A nanobody against a DciA family protein, swap by swap

A proline sits in a helix on this target, a DciA family protein from Burkholderiales, offering a small nonpolar ring with no backbone NH to donate a hydrogen bond. The helical surface around it carries alanine, leucine and arginine side chains, and alongside runs a strand whose backbone is open to pairing.

The target sequence: MSITLKTPMNMQQAMHGSPMLAQLMRMAEETRACMAVIRPLLPAALRGAVRPGPMQDGTWCLLIAHTAAAAKLRQLAPALLAALRAKGHEVQTLRFKVQPPPDSKIQEKTRWP

The starting binder, a nanobody: EVQLVESGGGVVQPGGSLRLSCAASGFTISGLDLYWYRQAAGIERELIASISPGGSTSYVDSVKGRFTISRDNSENTMYLQMNSLRAEDTGLYYCAATVTNTRENTVSFYWGQGTLVTVSS

Numbering runs sequentially along each chain and follows no antibody scheme. Every residue named from 74 to 96 is the target's, and all others are the binder's. The structures and the shifts in binding all come from computation, with nothing measured.

In the starting model, the binder's third variable loop, CDR3, lies along the target strand. Its Asn105, Val107 and Phe109 make backbone hydrogen bonds with the target's Phe96, Leu94 and Gln92, respectively, while its Thr98 rests on the proline, Pro78. Each design is made from the best design so far and compared with it.

Design 1. L32A/T102L changes Leu32 in CDR1, which has no lasting target contact, and Thr102 in CDR3, which grazes the target's Arg74. Predicted binding is improved, and both swaps are kept. Leu102 lies against Arg74, Asn105 gains a hydrogen bond to the Phe96 backbone, and Ala32 stays off the target. Leucine plausibly suits the hydrocarbon stem of arginine, though either swap could be responsible.

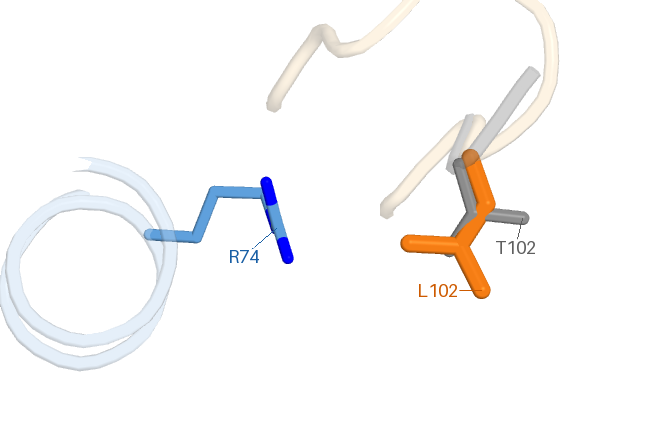
T102L beside the target's Arg74, with the old side chain in gray, the new one in orange and the target in blue. Each close-up shows one of several predicted models, with close polar atoms joined by dashes; the text counts only contacts that most of the models share.

Design 2. V107Y/F109W enlarges Val107, which touches the target's Arg74, Ala77 and Phe96, and Phe109, which touches Leu81, Ala82 and Arg85. Predicted binding is greatly reduced, and the nanobody can no longer be placed reliably on the target. The larger rings may not fit against the helix while the backbones stay paired.

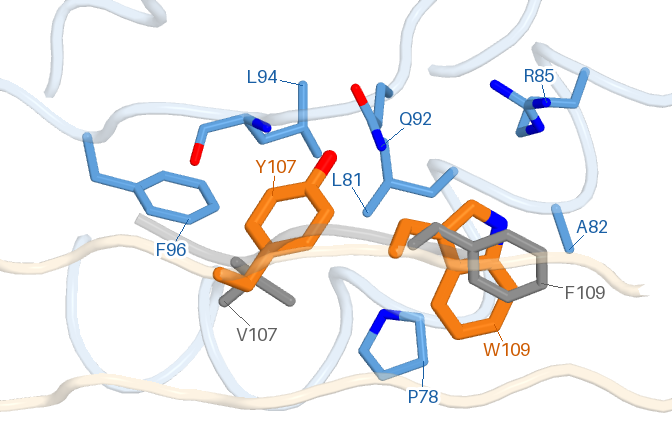
V107Y/F109W laid onto the earlier design's pose, near target residues including Leu81, Arg85 and Phe96.

Design 3. N105V removes the amide of Asn105, which hydrogen-bonds to the target's Arg74 and to the backbone of Phe96. The swap reduces predicted binding. Val105 keeps the backbone pairing and leans on Phe96, but its side chain cannot form hydrogen bonds. Nonpolar contact seems a poor trade for them here.

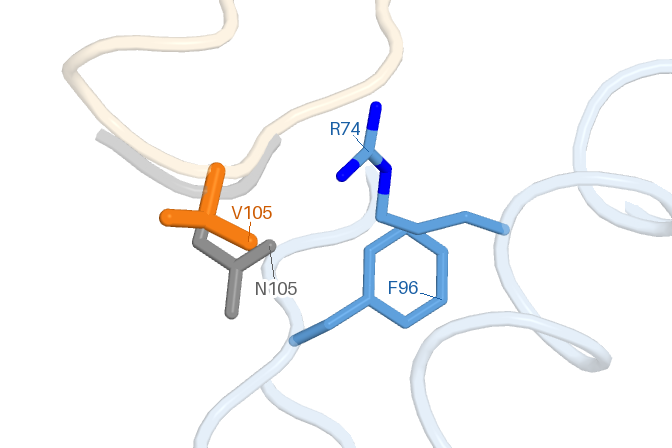
N105V with the target's Arg74 and Phe96.

Design 4. T106Q/S108Y replaces Thr106, which lies across the target's Thr93 and Arg95, and Ser108, which hydrogen-bonds to Thr93. The result is a large reduction in predicted binding, with no dependable model of the complex. Short side chains may fit best against this face of the strand, but the effects of the two swaps cannot be separated.

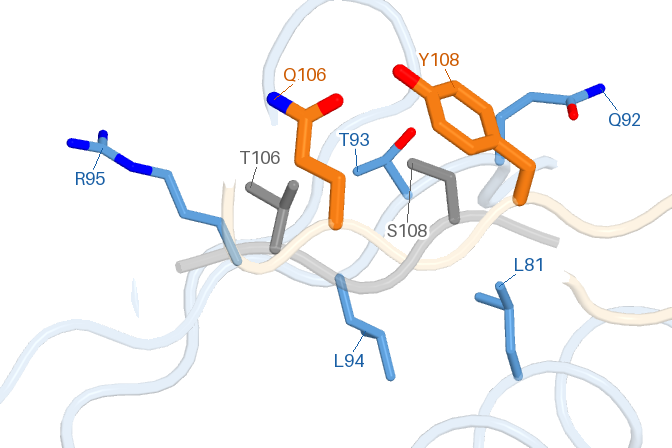
T106Q/S108Y with the target's Leu81 and the stretch from Gln92 to Arg95.

Design 5. V107I adds one carbon to the valine that meets the target's Arg74, Ala77 and Phe96. Predicted binding is reduced. Ile107 holds the backbone bond to Leu94 and still touches Ala77 and Phe96, with Leu81 taking the place of Arg74. These contacts alone do not explain the loss, though a space closely fitted to valine would.

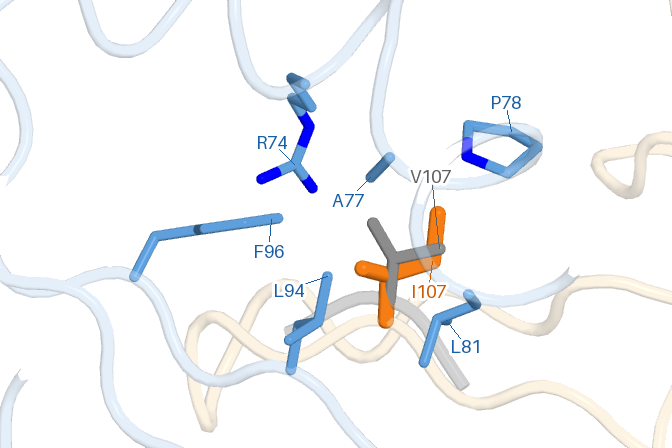
V107I among target residues including Arg74, Ala77, Leu81 and Phe96.

Design 6. T106K/F109Y puts lysine where Thr106 meets the target's Thr93 and Arg95, and adds a hydroxyl to the Phe109 ring that lies on Leu81, Ala82 and Arg85. Together they sharply reduce predicted binding and leave the binder's position uncertain. Lysine could be repelled by Arg95, the hydroxyl could crowd the helix, or both.

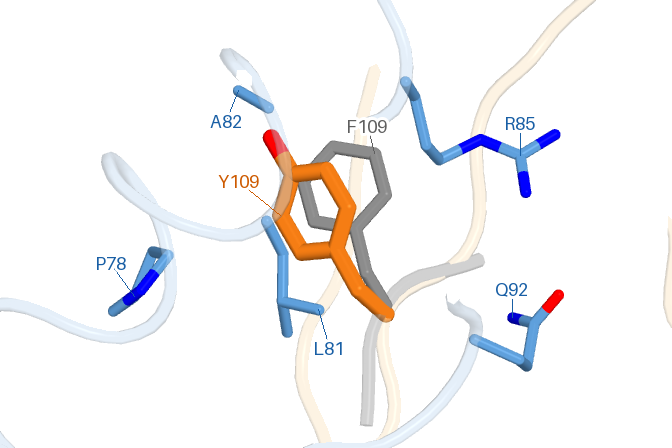
F109Y near the target's Pro78, Leu81, Ala82, Arg85 and Gln92.

Design 7. T106I keeps the branched shape of the threonine lying on the target's Thr93 and Arg95, but makes it larger and nonpolar. Predicted binding is much reduced. Ile106 touches only Thr93, and the binder's Glu104 loses a salt bridge to Arg95. Threonine may help hold that arginine where the glutamate can reach it.

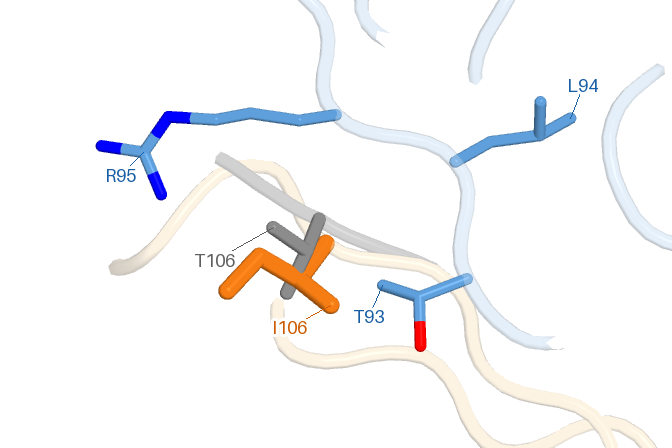
T106I beside the target's Thr93, Leu94 and Arg95.

Design 8. N105Q/S108D lengthens the amide side chain that bonds to the target's Arg74 and Phe96, and puts a negative charge where Ser108 bonds to Thr93. A steep reduction in predicted binding follows, and no trustworthy arrangement emerges. Glutamine might overshoot the partners of asparagine, while aspartate might be costly to pull out of water.

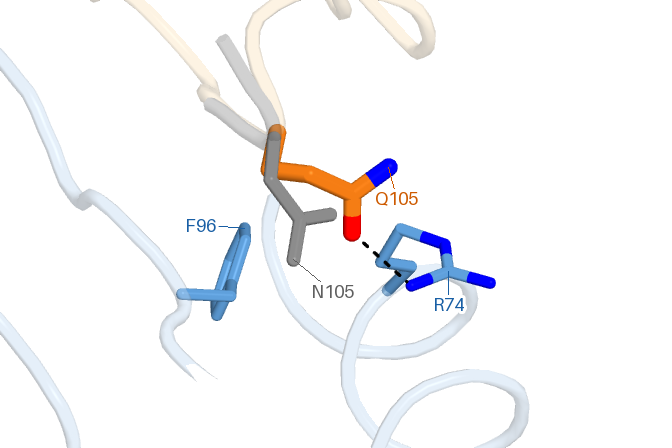
N105Q with the target's Arg74 and Phe96.

Design 9. Y35V shrinks Tyr35 in CDR1, which only brushes the target's Pro78. Predicted binding is strongly reduced. Val35 has no persistent target contact, but losing so light a touch hardly explains the result. The tyrosine ring may instead support the nanobody's own loops.

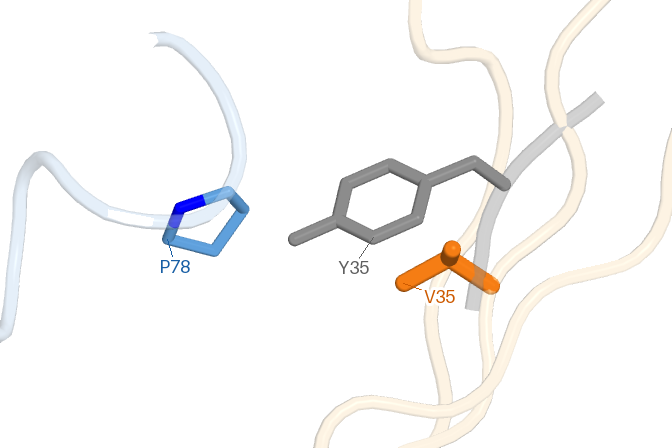
Y35V near the target's Pro78.

Design 10. V107N puts a polar amide in place of the valine that sits against the target's Arg74, Ala77 and Phe96. This greatly reduces predicted binding, and the model settles on no clear placement. Asparagine is close to valine in size, so the likely cost is burying a polar group in a mostly nonpolar spot.

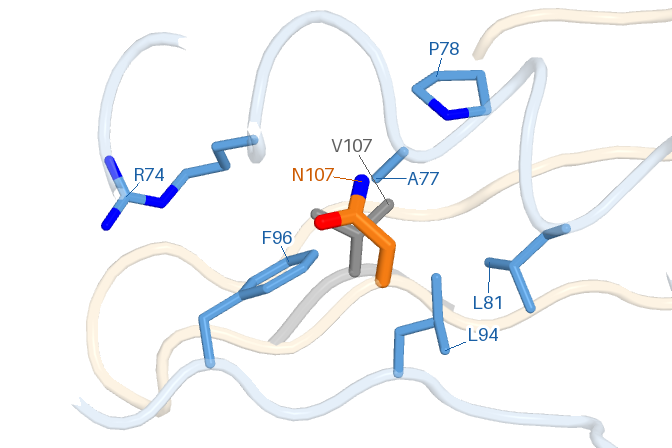
V107N among target residues including Arg74, Ala77, Leu94 and Phe96.

Design 11. T98M/F109Y changes Thr98, which rests on the target's Pro78, and Phe109, which lies on Leu81, Ala82 and Arg85. Predicted binding is reduced by a wide margin, and the complex is too uncertain to read contacts from. Tyrosine at 109 also appears in design 6, which makes it a suspect, but methionine could equally be too long beside Pro78.

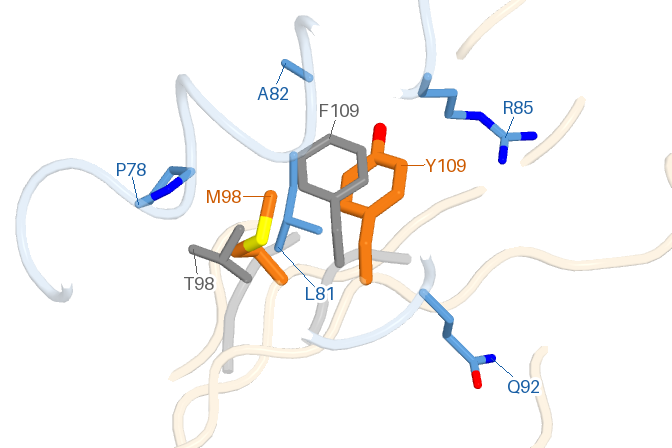
T98M/F109Y with target residues including Pro78, Leu81 and Arg85.

Design 12. V107M/F109T places a flexible chain where Val107 meets the target's Arg74, Ala77 and Phe96, and a small polar one where Phe109 covers the helix. Predicted binding is heavily reduced, with no convincing fit to the target. Methionine may lack the compact shape this spot takes, and threonine probably covers far less than a phenyl ring.

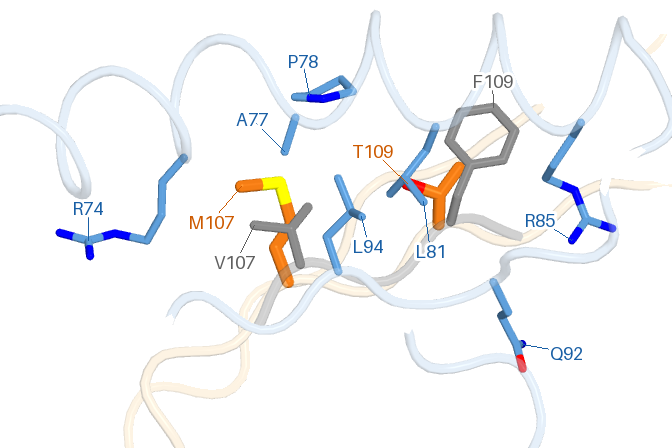
V107M/F109T laid onto the earlier design's pose, near target residues including Ala77, Leu81 and Arg85.

Design 13. T98I/S108L exchanges two hydroxyl-bearing residues for larger hydrocarbons: Thr98 on the target's Pro78, and Ser108 on Thr93. The pair brings a large reduction in predicted binding, and where the binder sits becomes unclear. Crowding at either position is a plausible cause.

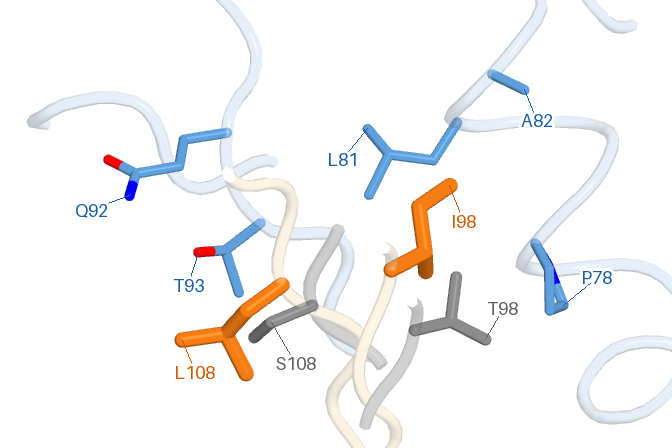
T98I/S108L with target residues including Pro78, Gln92 and Thr93.

Design 14. I29V/Y110H trims Ile29 in CDR1, which makes no regular target contact, and replaces Tyr110, which skims the target's Gln92. Predicted binding is greatly improved, and this becomes the best design so far. His110 hydrogen-bonds to Gln92, the Phe109 backbone gains a bond to the same residue, and the framework's Tyr37 bonds to Arg85. Ser108 loses its bond to Thr93, and Val29 stays off the target. The binder appears to settle a little differently, through either swap or both.

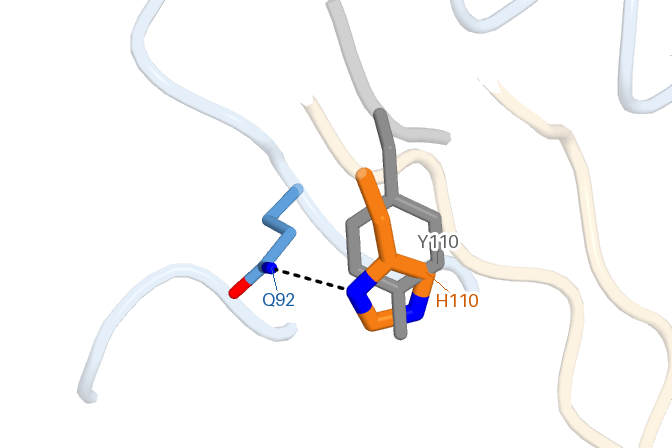
Y110H beside the target's Gln92.

Design 15. D33I replaces Asp33 in CDR1, which sits against the target's Pro78. The swap improves predicted binding and is carried forward. Ile33 touches the same proline, so the gain probably lies in the chemistry. A proline ring offers nothing to a carboxylate, whereas isoleucine meets it with a matching nonpolar surface.

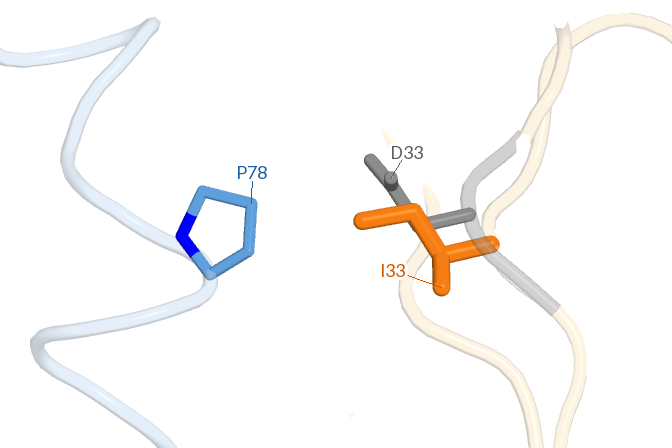
D33I beside the target's Pro78.

Design 16. N105G/F109L removes the Asn105 side chain, which bonds to the target's Arg74 and Phe96, and shrinks Phe109, now resting on Arg85. Predicted binding is sharply reduced. The backbones stay paired, but the amide's bonds are gone, and Leu109 touches Leu81 instead of Arg85 and loses the extra bond to Gln92. Glu104 also loses its salt bridge, and the binder's Arg45 comes near the like-charged Arg85. These costs seem to outweigh the renewed contact of Val107 with Arg74 and the restored bond from Ser108 to Thr93.

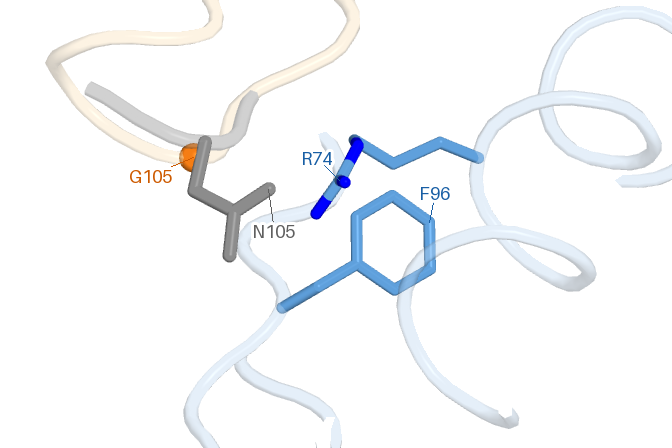
N105G with the target's Arg74 and Phe96.

Design 17. N105L/V107S reverses the polarity at Asn105, bonded to the target's Arg74 and Phe96, and at Val107, nestled against Ala77 and Phe96. Predicted binding is much reduced, and no reliable complex is modelled. The result fits the single swaps, which suggest a need for hydrogen bonding at 105 and a compact hydrocarbon at 107.

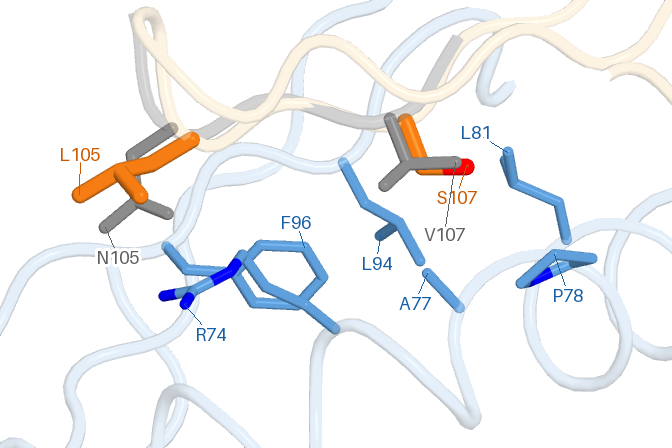
N105L/V107S among target residues including Arg74, Ala77 and Phe96.

Design 18. R103A/H110Y shortens Arg103, which has no lasting target contact, and restores tyrosine in place of His110, which by now only grazes the target's Gln92. Predicted binding is essentially unchanged, and neither swap is kept. Ala103 stays off the target, Tyr110 brushes Gln92, and Ser108 regains its bond to Thr93. Unless the two swaps offset each other, histidine is not essential here, a reason for caution in crediting it for design 14.

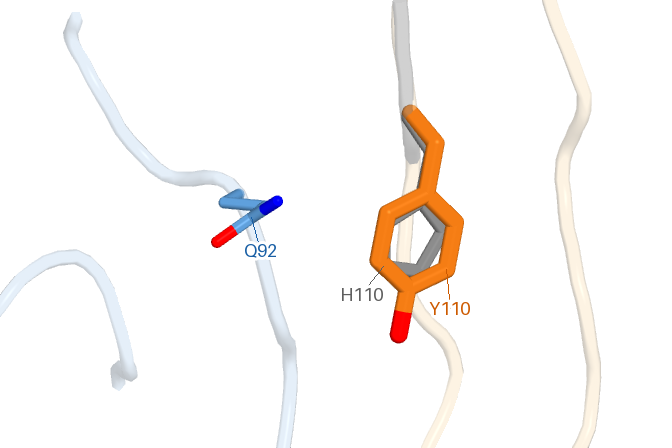
H110Y beside the target's Gln92.

The best overall is design 15, which carries I29V/L32A/D33I/T102L/Y110H. Its predicted binding is greatly improved over the start, and its interface is modelled with confidence.

Its sequence: EVQLVESGGGVVQPGGSLRLSCAASGFTVSGAILYWYRQAAGIERELIASISPGGSTSYVDSVKGRFTISRDNSENTMYLQMNSLRAEDTGLYYCAATVTNLRENTVSFHWGQGTLVTVSS

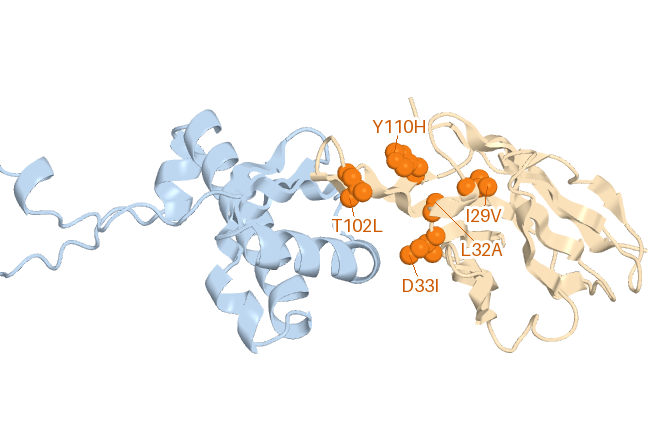
The whole final complex, with the target in pale blue, the binder in pale orange and the side chains that differ from the start as orange spheres.

For this target, the predictions favor a CDR3 that pairs its backbone with Gln92, Leu94 and Phe96 and carries closely fitted side chains. That means asparagine at 105 to bond with Arg74 and Phe96, threonine at 106 across Thr93 and Arg95, and valine at 107 against Ala77 and Phe96, with Glu104 in reach of Arg95. Thr98, Ser108 and Phe109 also look worth keeping, although they are only ever changed alongside another residue.

Around that core, the predictions favor nonpolar isoleucine at 33 against Pro78 and the retention of Tyr35. Leu102 on Arg74 and Tyr37 bonded to Arg85 complete the modelled interface, with their individual contributions untested, while position 110 seems to accept histidine or tyrosine. The models argue against a negative charge on the proline, a polar or larger residue at 107, loss of the amide at 105, and added bulk along the paired strand.